A lone phenylalanine is the only aromatic residue in this site on a CBS domain-containing protein. It lies among aliphatic side chains on the target's helices, bordered by loops and a few charged and polar groups.

The target sequence is: MSSSLHTVTTDTLVEDAAQLILDNNISSVLVVDEDNQLDGILTTTDFVRIVAKSQPKAQTTVQKYMTTDVITANAQDSIIDVAEQMTEHGFHHMPVVDEDEGVIGIIATSDLTAYLSRADQPTVA

The starting design, a helical minibinder of 80 residues, is: SLSPDEQRELIKMLLAMIFSMIHVTRELARRGPSRELEELIERMRQIGLAIYREMRARGRPSPRTWREFMEAKRIVKALQ

Folding the sequences together gives this model.
């Protein structure tokens, strides 16, 4: 799981979310509300849709393009169970949520490679 | 399906085109109608879509698409 969590709100401009992605060398950003609850995710597929637009406007917000049907993991889920779920459904990213704290992280498929190089029993958190 | 490294490279290239298209769209609004700027936006859109299709098909853009990508970025940078 990535420990550097990068979140935005639905009112964030796509340009600003894109800059955050570039500045932090990440491949997705989570969209949360004021209580840190997940509203959506902005991924590579979403940016393809933005490129397809003829004249993208600087004032377009992440709400317009974000993915909202997001499958999440709980902090106590095992890495193996998460990996199976990601493989079964073709997910490349899975947010990690906590009942009380909201979004606490995100798992990318690259994190699963790091798990395979460790010899212990890691959990998501 | 793309590897994690390929996904990061793809998103960086797509974002470069998005920033460039936004910048030229702003220039178009500032300067008024311009066929050259509209054609540049359309060219950048096509480059971004070609990058996406070629990354999915073979894991990297073709040499031609890569050259077009780099030239578009240079042209946009020079608009200052």
């Amino acid at each position: 799981m990535s420990s550097s969590l990068h979140t935005v709100t639905t009112d964030t401009l796509v340009e600003d979310a894109a800059q955050l992605i570039l500045d932090n060398n990440i491949s997705s950003v989570l969209v949360v509300d004021e209580d840190n609850q997940l509203d959506g995710i902005l991924t590579t597929t979403d940016f393809v849709r933005i490129v397809a637009k003829s004249q993208p406007k600087a004032q377009t917000t992440v709400q317009k393009y974000m993915t909202t049907d997001v499958i999440t993991a709980n902090a106590q889920d095992s890495i193996i169970d998460v990996a199976e779920q990601m493989t079964e459904h073709g997910f490349h990213h899975m947010p990690v949520v906590d009942e009380d704290e909201g979004v606490i992280g995100i798992i990318a498929t690259s994190d699963l490679t790091a798990y395979l190089s460790r010899a212990d029993q890691p959990t998501v958190a | 399906s793309l590897s994690p490294d390929e996904q990061r490279e793809l998103i960086k290239m797509l974002l470069a085109m998005i920033f460039s298209m936004i910048h030229v769209t702003r220039e178009l609004a500032r300067r008024g109608p311009s066929r050259e700027l509209e054609e540049l936006i359309e060219r950048m859109r096509q480059i971004g879509l070609a990058i996406y299709r070629e990354m999915r098909a073979r894991g990297r853009p073709s040499p031609r698409t890569w050259r077009e990508f780099m030239e578009a970025k240079r042209i946009v940078k020079a608009l200052q």

All structures and binding outcomes here come from computational prediction, and none has been measured.

## Step 1: Ile11

Problem: Ile11, on the binder's first helix, rests against the target's Ile21, Ser27 and Phe47. What comes of mutating isoleucine 11 to leucine?

Solution: Predicted binding is much stronger, and this variant becomes the current lead. Leu11 keeps those partners and adds target Thr44, while binder Leu14 gains target Val48. Moving the side chain's branch away from the backbone probably improves the fit.

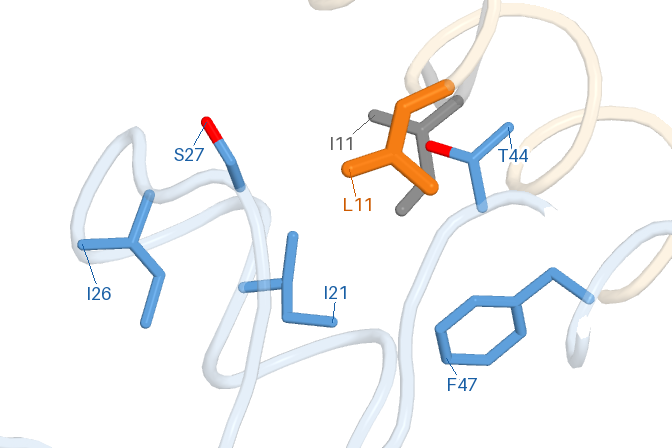
Isoleucine 11 to leucine, with the old side chain gray, the new one orange, and target Ile21, Ile26, Ser27, Thr44 and Phe47 blue. Here and below, any dashes link polar atoms that lie close in one sampled model; the discussion ignores those that don't recur across predictions.

## Step 2: Leu49

Problem: On the binder's second helix, Leu49 meets target Val51 and Ala52. How does leucine 49 to phenylalanine fare?

Solution: The calculation strongly disfavors it and finds no reliable binding arrangement. The rigid ring may be too bulky to lie against the target helix.

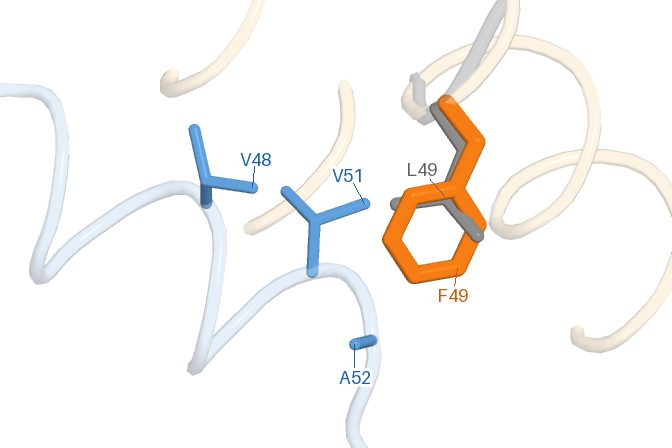
Leucine 49 to phenylalanine, overlaid on the earlier pose, with target Val48, Val51 and Ala52.

## Step 3: Arg26

Problem: Arg26, on the binder's first helix, forms a salt bridge with target Glu15. What does arginine 26 to histidine do?

Solution: The variant is a far poorer predicted binder, with no dependable placement. Histidine, shorter and mostly uncharged, probably cannot sustain the bridge.

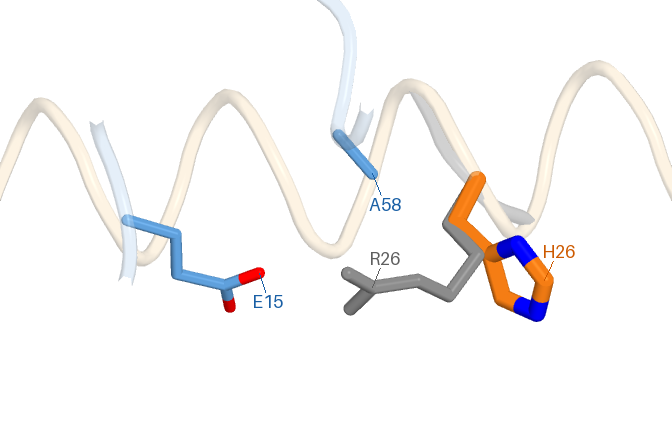
Arginine 26 to histidine, overlaid on the earlier pose, with target Glu15 and Ala58.

## Step 4: Met21

Problem: Binder Met21 reaches from the first helix to Pro56 in a target loop. What follows from methionine 21 to tyrosine?

Solution: The predicted effect is strongly negative, and the complex becomes uncertain. Flexible methionine may adapt to the loop in a way that a broad ring cannot.

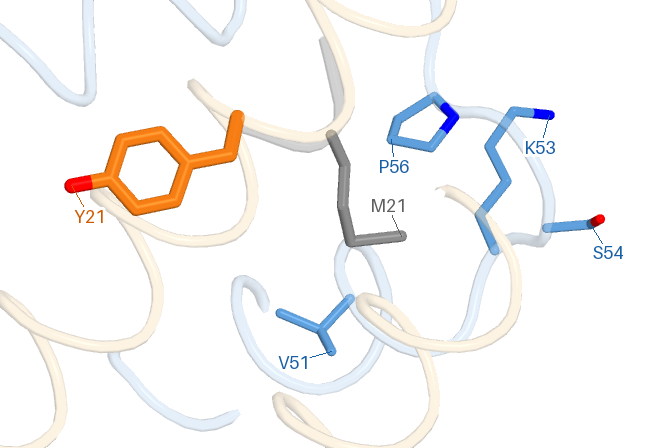
Methionine 21 to tyrosine, overlaid on the earlier pose, with target Val51, Lys53, Ser54 and Pro56.

## Step 5: Arg26

Problem: The current lead still pairs Arg26 with target Glu15. What about arginine 26 to leucine?

Solution: Predicted binding is much weaker, and no trustworthy pose emerges. Leucine suits a helix but offers the glutamate no charge, which likely explains the loss.

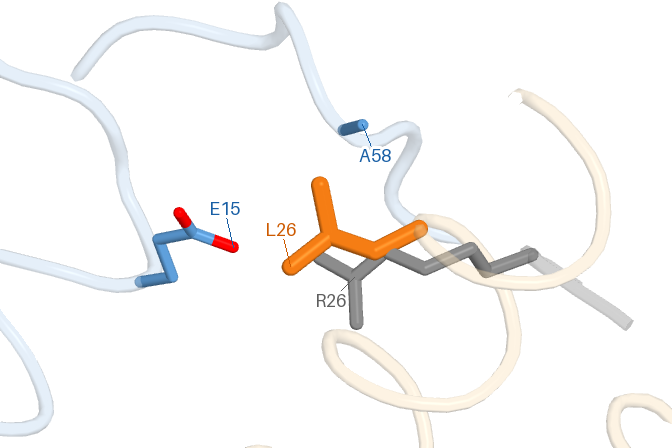
Arginine 26 to leucine, with target Glu15 and Ala58.

## Step 6: Arg26

Problem: At the same salt bridge to target Glu15, what is the effect of arginine 26 to glutamate?

Solution: It is heavily disfavored by the calculation, which cannot place the binder with confidence. Like charges may repel, but the missing positive partner is the simplest explanation for all three replacements.

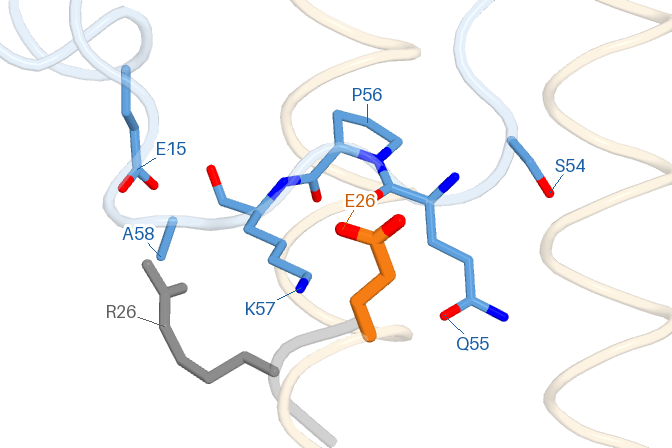
Arginine 26 to glutamate, overlaid on the earlier pose, with target Glu15 and Ser54 through Ala58.

## Step 7: Gly48

Problem: Gly48, on the binder's second helix, only grazes target Val51. What happens on changing glycine 48 to isoleucine?

Solution: The result is a much poorer predicted binder whose position is unresolved. Glycine may allow a close approach that a branched side chain obstructs.

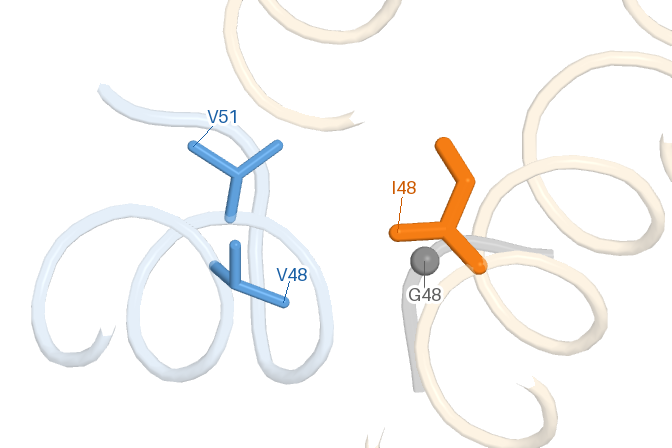
Glycine 48 to isoleucine, with target Val48 and Val51.

## Step 8: Arg45

Problem: Binder Arg45, on the second helix, lies against target Ala52 and hydrogen-bonds to its backbone. How does arginine 45 to aspartate compare?

Solution: Predicted binding is far weaker. The binder sits differently, with Asp45 touching target Lys57 and hydrogen-bonding to that residue's backbone. A short acid presumably cannot reproduce arginine's long reach and hydrogen-bond donation.

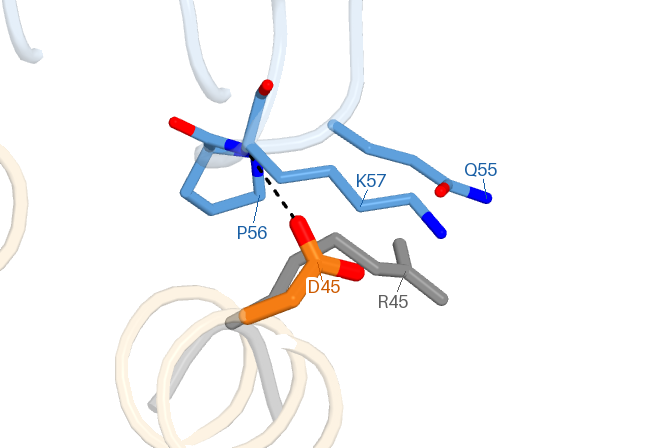
Arginine 45 to aspartate, with the old binder overlaid on the new pose beside target Gln55, Pro56 and Lys57.

## Step 9: Phe19

Problem: Phe19, on the binder's first helix, covers target Glu15, Ala18, Gln19 and Leu22. What does phenylalanine 19 to valine bring?

Solution: The predicted effect is large and negative. Val19 merely brushes Ala18, and binder Leu14 loses target Val48, although binder Arg45 gains target Ser54. Valine seems too small to span the surface the ring covers.

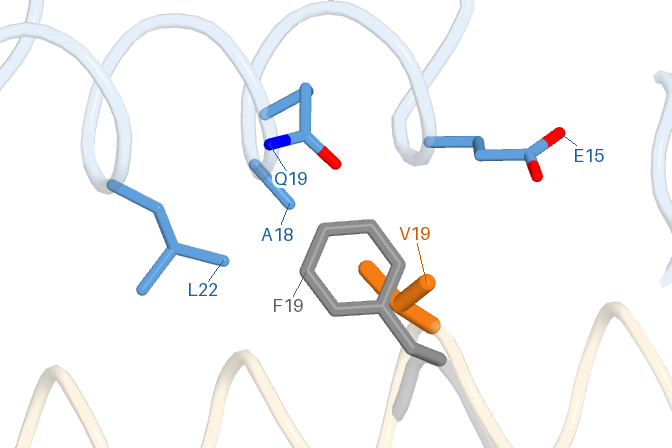
Phenylalanine 19 to valine, with target Glu15, Ala18, Gln19 and Leu22.

## Step 10: Leu15

Problem: One turn earlier, binder Leu15 nestles among target Ala18, Ile21, Leu22 and Phe47. What results from leucine 15 to valine?

Solution: Predicted binding is weaker. Val15 loses Ile21 but retains the other partners, suggesting that this hydrophobic patch calls for leucine's extra length.

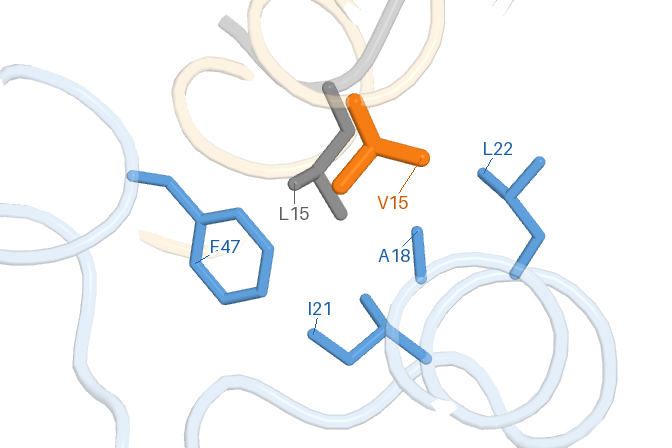
Leucine 15 to valine, with target Ala18, Ile21, Leu22 and Phe47.

## Step 11: Gly48

Problem: Binder Gly48 remains in faint contact with target Val51. How does the calculation treat glycine 48 to methionine?

Solution: The mutation is strongly disfavored. Binder Met48 and Arg45 now press on Val51, binder Leu49 loses it, and binder Arg26 gains target Ala58. As with isoleucine, added bulk probably disturbs the second helix's seating, despite the new contacts.

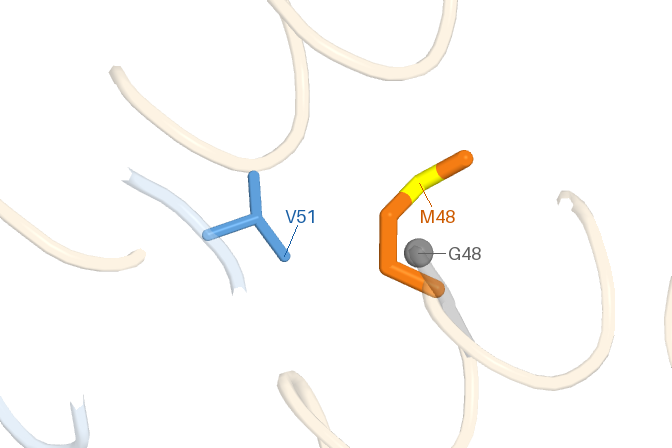
Glycine 48 to methionine, with target Val51.

## Step 12: Leu28

Problem: Late in the binder's first helix, Leu28 just skims target Gln55. What comes of leucine 28 to glycine?

Solution: Predicted binding is much weaker, with no credible arrangement of the complex. So faint a contact does not explain this. Glycine may instead destabilize the helix or the binder's internal packing.

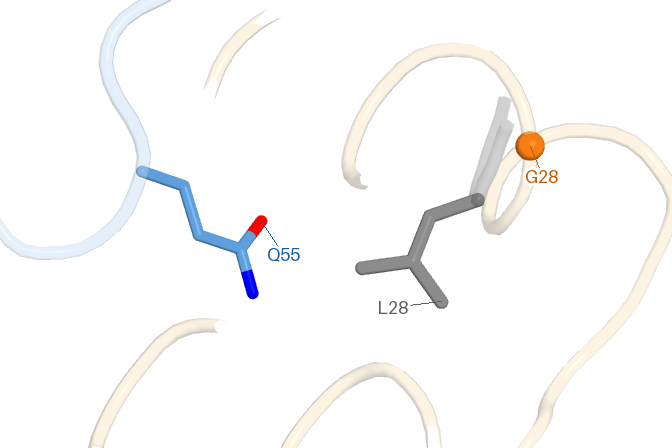
Leucine 28 to glycine, overlaid on the earlier pose, with target Gln55.

## Step 13: Leu10

Problem: Early in that helix, binder Leu10 leans on target Thr44. How does leucine 10 to histidine turn out?

Solution: It gives a poorer predicted binder. The pose changes, and His10 has no consistent target partner. A polar ring may be less suited than leucine to lying against threonine's methyl group.

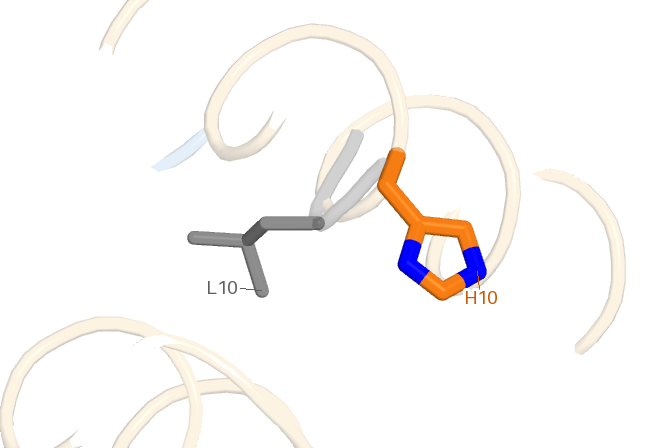
Leucine 10 to histidine, with the old binder overlaid on the new pose and no target residue near enough to draw.

## Step 14: Leu14

Problem: Leu14, on the binder's first helix, contacts target Val48. What follows from leucine 14 to alanine?

Solution: The calculation disfavors it by a wide margin. The binder shifts, and Ala14 makes no lasting target contact. A single methyl group is probably too short to maintain the hydrophobic packing.

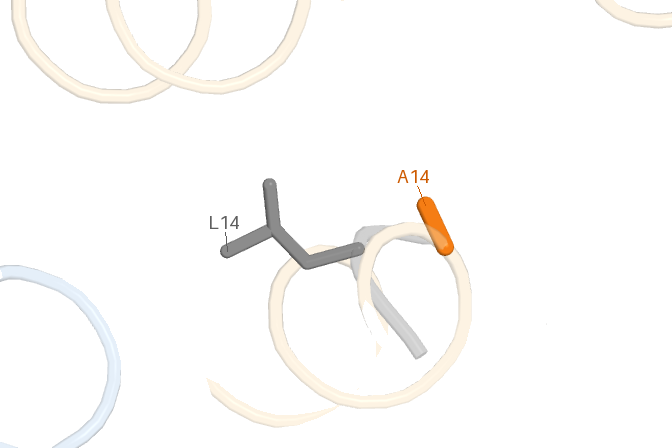
Leucine 14 to alanine, with the old binder overlaid on the new pose and no target residue within drawing range.

## Step 15: Leu11

Problem: Binder Leu11, carried forward from step 1, touches target Ile21, Ser27, Thr44 and Phe47. What does leucine 11 to asparagine do?

Solution: The predicted effect is sharply negative, leaving the binder's placement in doubt. Asparagine resembles leucine in outline, but its amide is costly to bury. Taken with the isoleucine comparison, this suggests that both shape and hydrophobicity matter here.

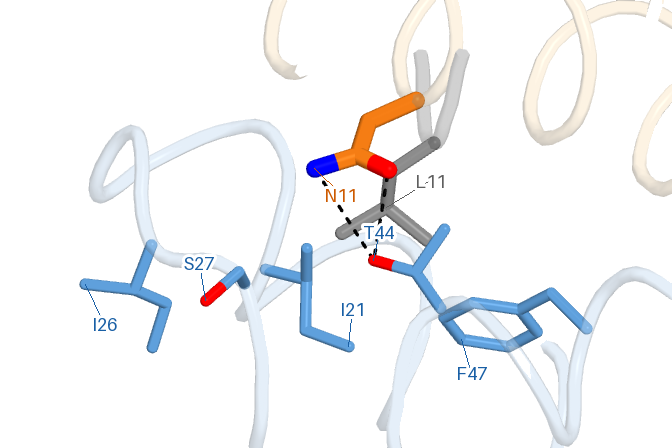
Leucine 11 to asparagine, with target Ile21, Ile26, Ser27, Thr44 and Phe47.

## Step 16: Ala29

Problem: Near the end of the binder's first helix, Ala29 has no regular target partner. What is the effect of alanine 29 to glutamate?

Solution: The calculation favors it, and Glu29 joins Leu11 in the current lead. The new side chain only brushes target Lys57, so packing explains little. Attraction between their opposite charges is a plausible contributor.

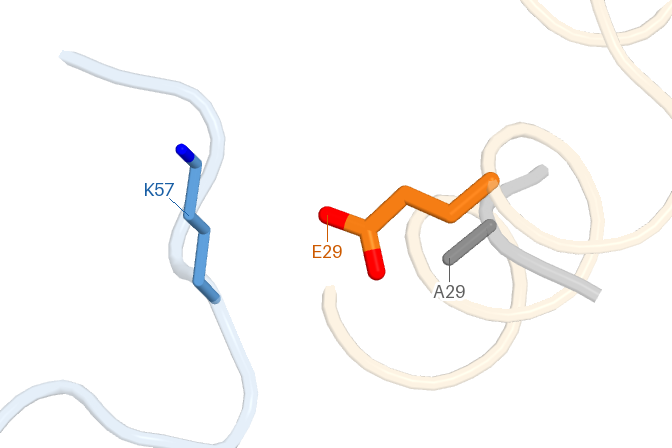
Alanine 29 to glutamate, with target Lys57.

## Step 17: Met44

Problem: Met44, on the binder's second helix, makes no sustained target contact. How does methionine 44 to glutamine fare?

Solution: Predicted binding is essentially unchanged, and the current lead keeps methionine. Gln44 also stays clear of the target, which probably explains the tolerance.

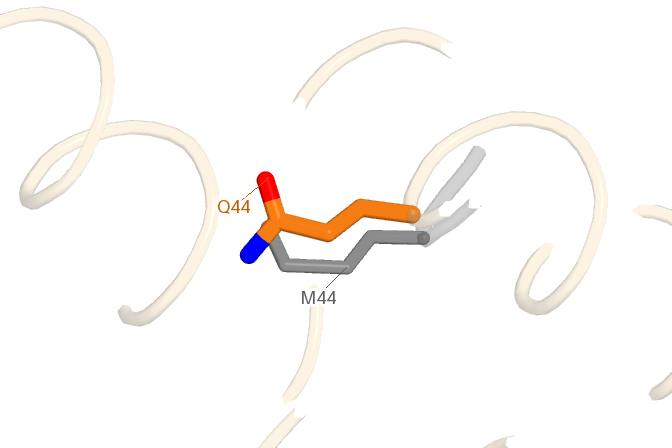
Methionine 44 to glutamine, with no target residue close enough to show.

## Step 18: Ile22

Problem: Ile22, on the binder's first helix, fits between target Glu15 and the loop residues Pro56, Lys57 and Ala58. What happens with isoleucine 22 to tyrosine?

Solution: The predicted effect is negative. Tyr22 leaves the loop and lies against target Val14 and Glu15, while binder Ile41 loses target Gln55. The ring appears too large for the space isoleucine occupies.

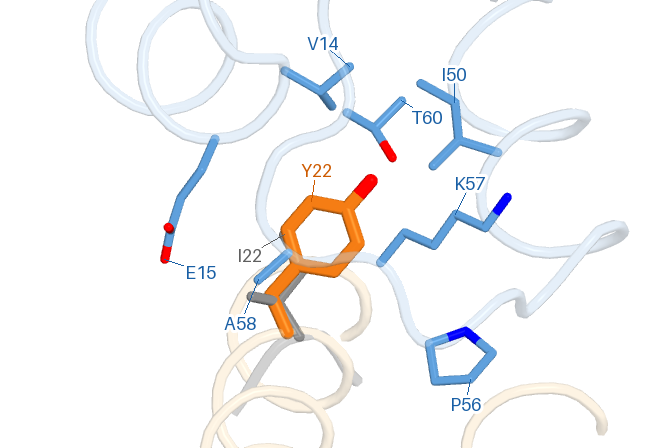
Isoleucine 22 to tyrosine, with target residues including Val14, Glu15, Pro56, Lys57 and Ala58.

## Step 19: Ile22

Problem: With binder Ile22 still against target Glu15, Pro56, Lys57 and Ala58, what comes of isoleucine 22 to glutamine?

Solution: The variant is a far poorer predicted binder. Gln22 touches Pro56 and Lys57 and hydrogen-bonds to the latter's backbone. Elsewhere, binder Arg8 bonds to the backbone of target Leu22, and binder Leu14 gains target Phe47. However, binder Leu11 trades target Ser27 and Thr44 for Leu22, and binder Leu15 loses target Ile21. The new hydrogen bonds apparently cannot replace a compact nonpolar fit, which tyrosine also lacks.

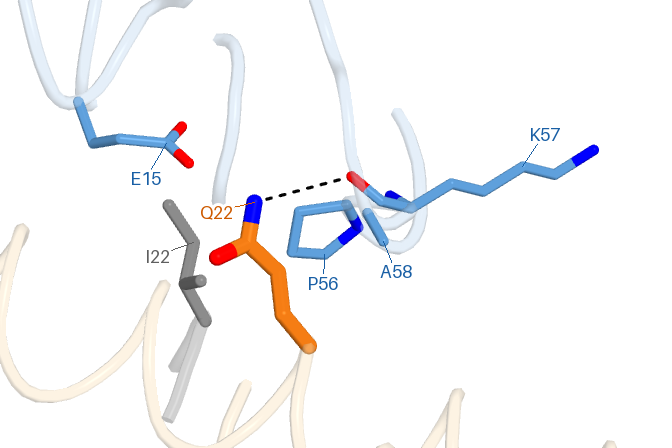
Isoleucine 22 to glutamine, with target Glu15, Pro56, Lys57 and Ala58.

## What the target wants

The best design overall combines isoleucine 11 to leucine with alanine 29 to glutamate. Its predicted binding is much stronger than the starting design's, and its interface is modelled with confidence.

Its sequence is: SLSPDEQRELLKMLLAMIFSMIHVTRELERRGPSRELEELIERMRQIGLAIYREMRARGRPSPRTWREFMEAKRIVKALQ

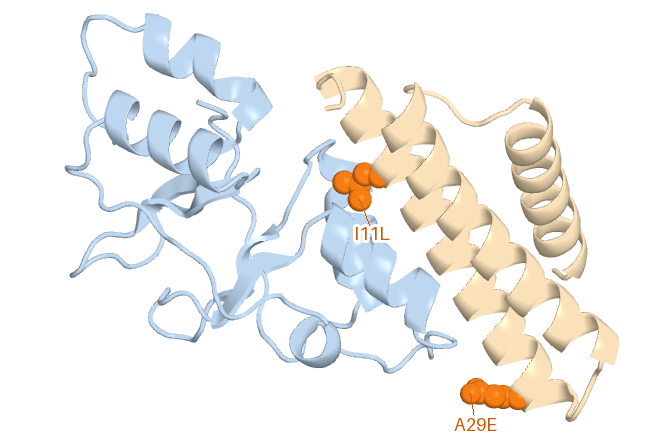
The final complex, with the target pale blue, the binder pale orange and the side chains that differ from the start as orange spheres.

The predictions favor a hydrophobic face on the binder's first helix. Leucines at 11 and 15 meet target Ile21 and Phe47, leucines at 10 and 14 cover target Thr44 and Val48, and a broad phenylalanine at 19 spans target Ala18 and Leu22. Beside target Pro56, they favor flexible methionine at 21 and compact isoleucine at 22. On the second helix, they prefer glycine at 48 and leucine at 49.

Around this core, the predictions favor binder Arg26 for the salt bridge to target Glu15, binder Arg45 for the backbone of target Ala52, and a glutamate at 29 near target Lys57. They disfavor replacing either arginine, shortening the core side chains or making them polar, placing glycine at 28, and adding bulk at binder positions 21, 22, 48 or 49.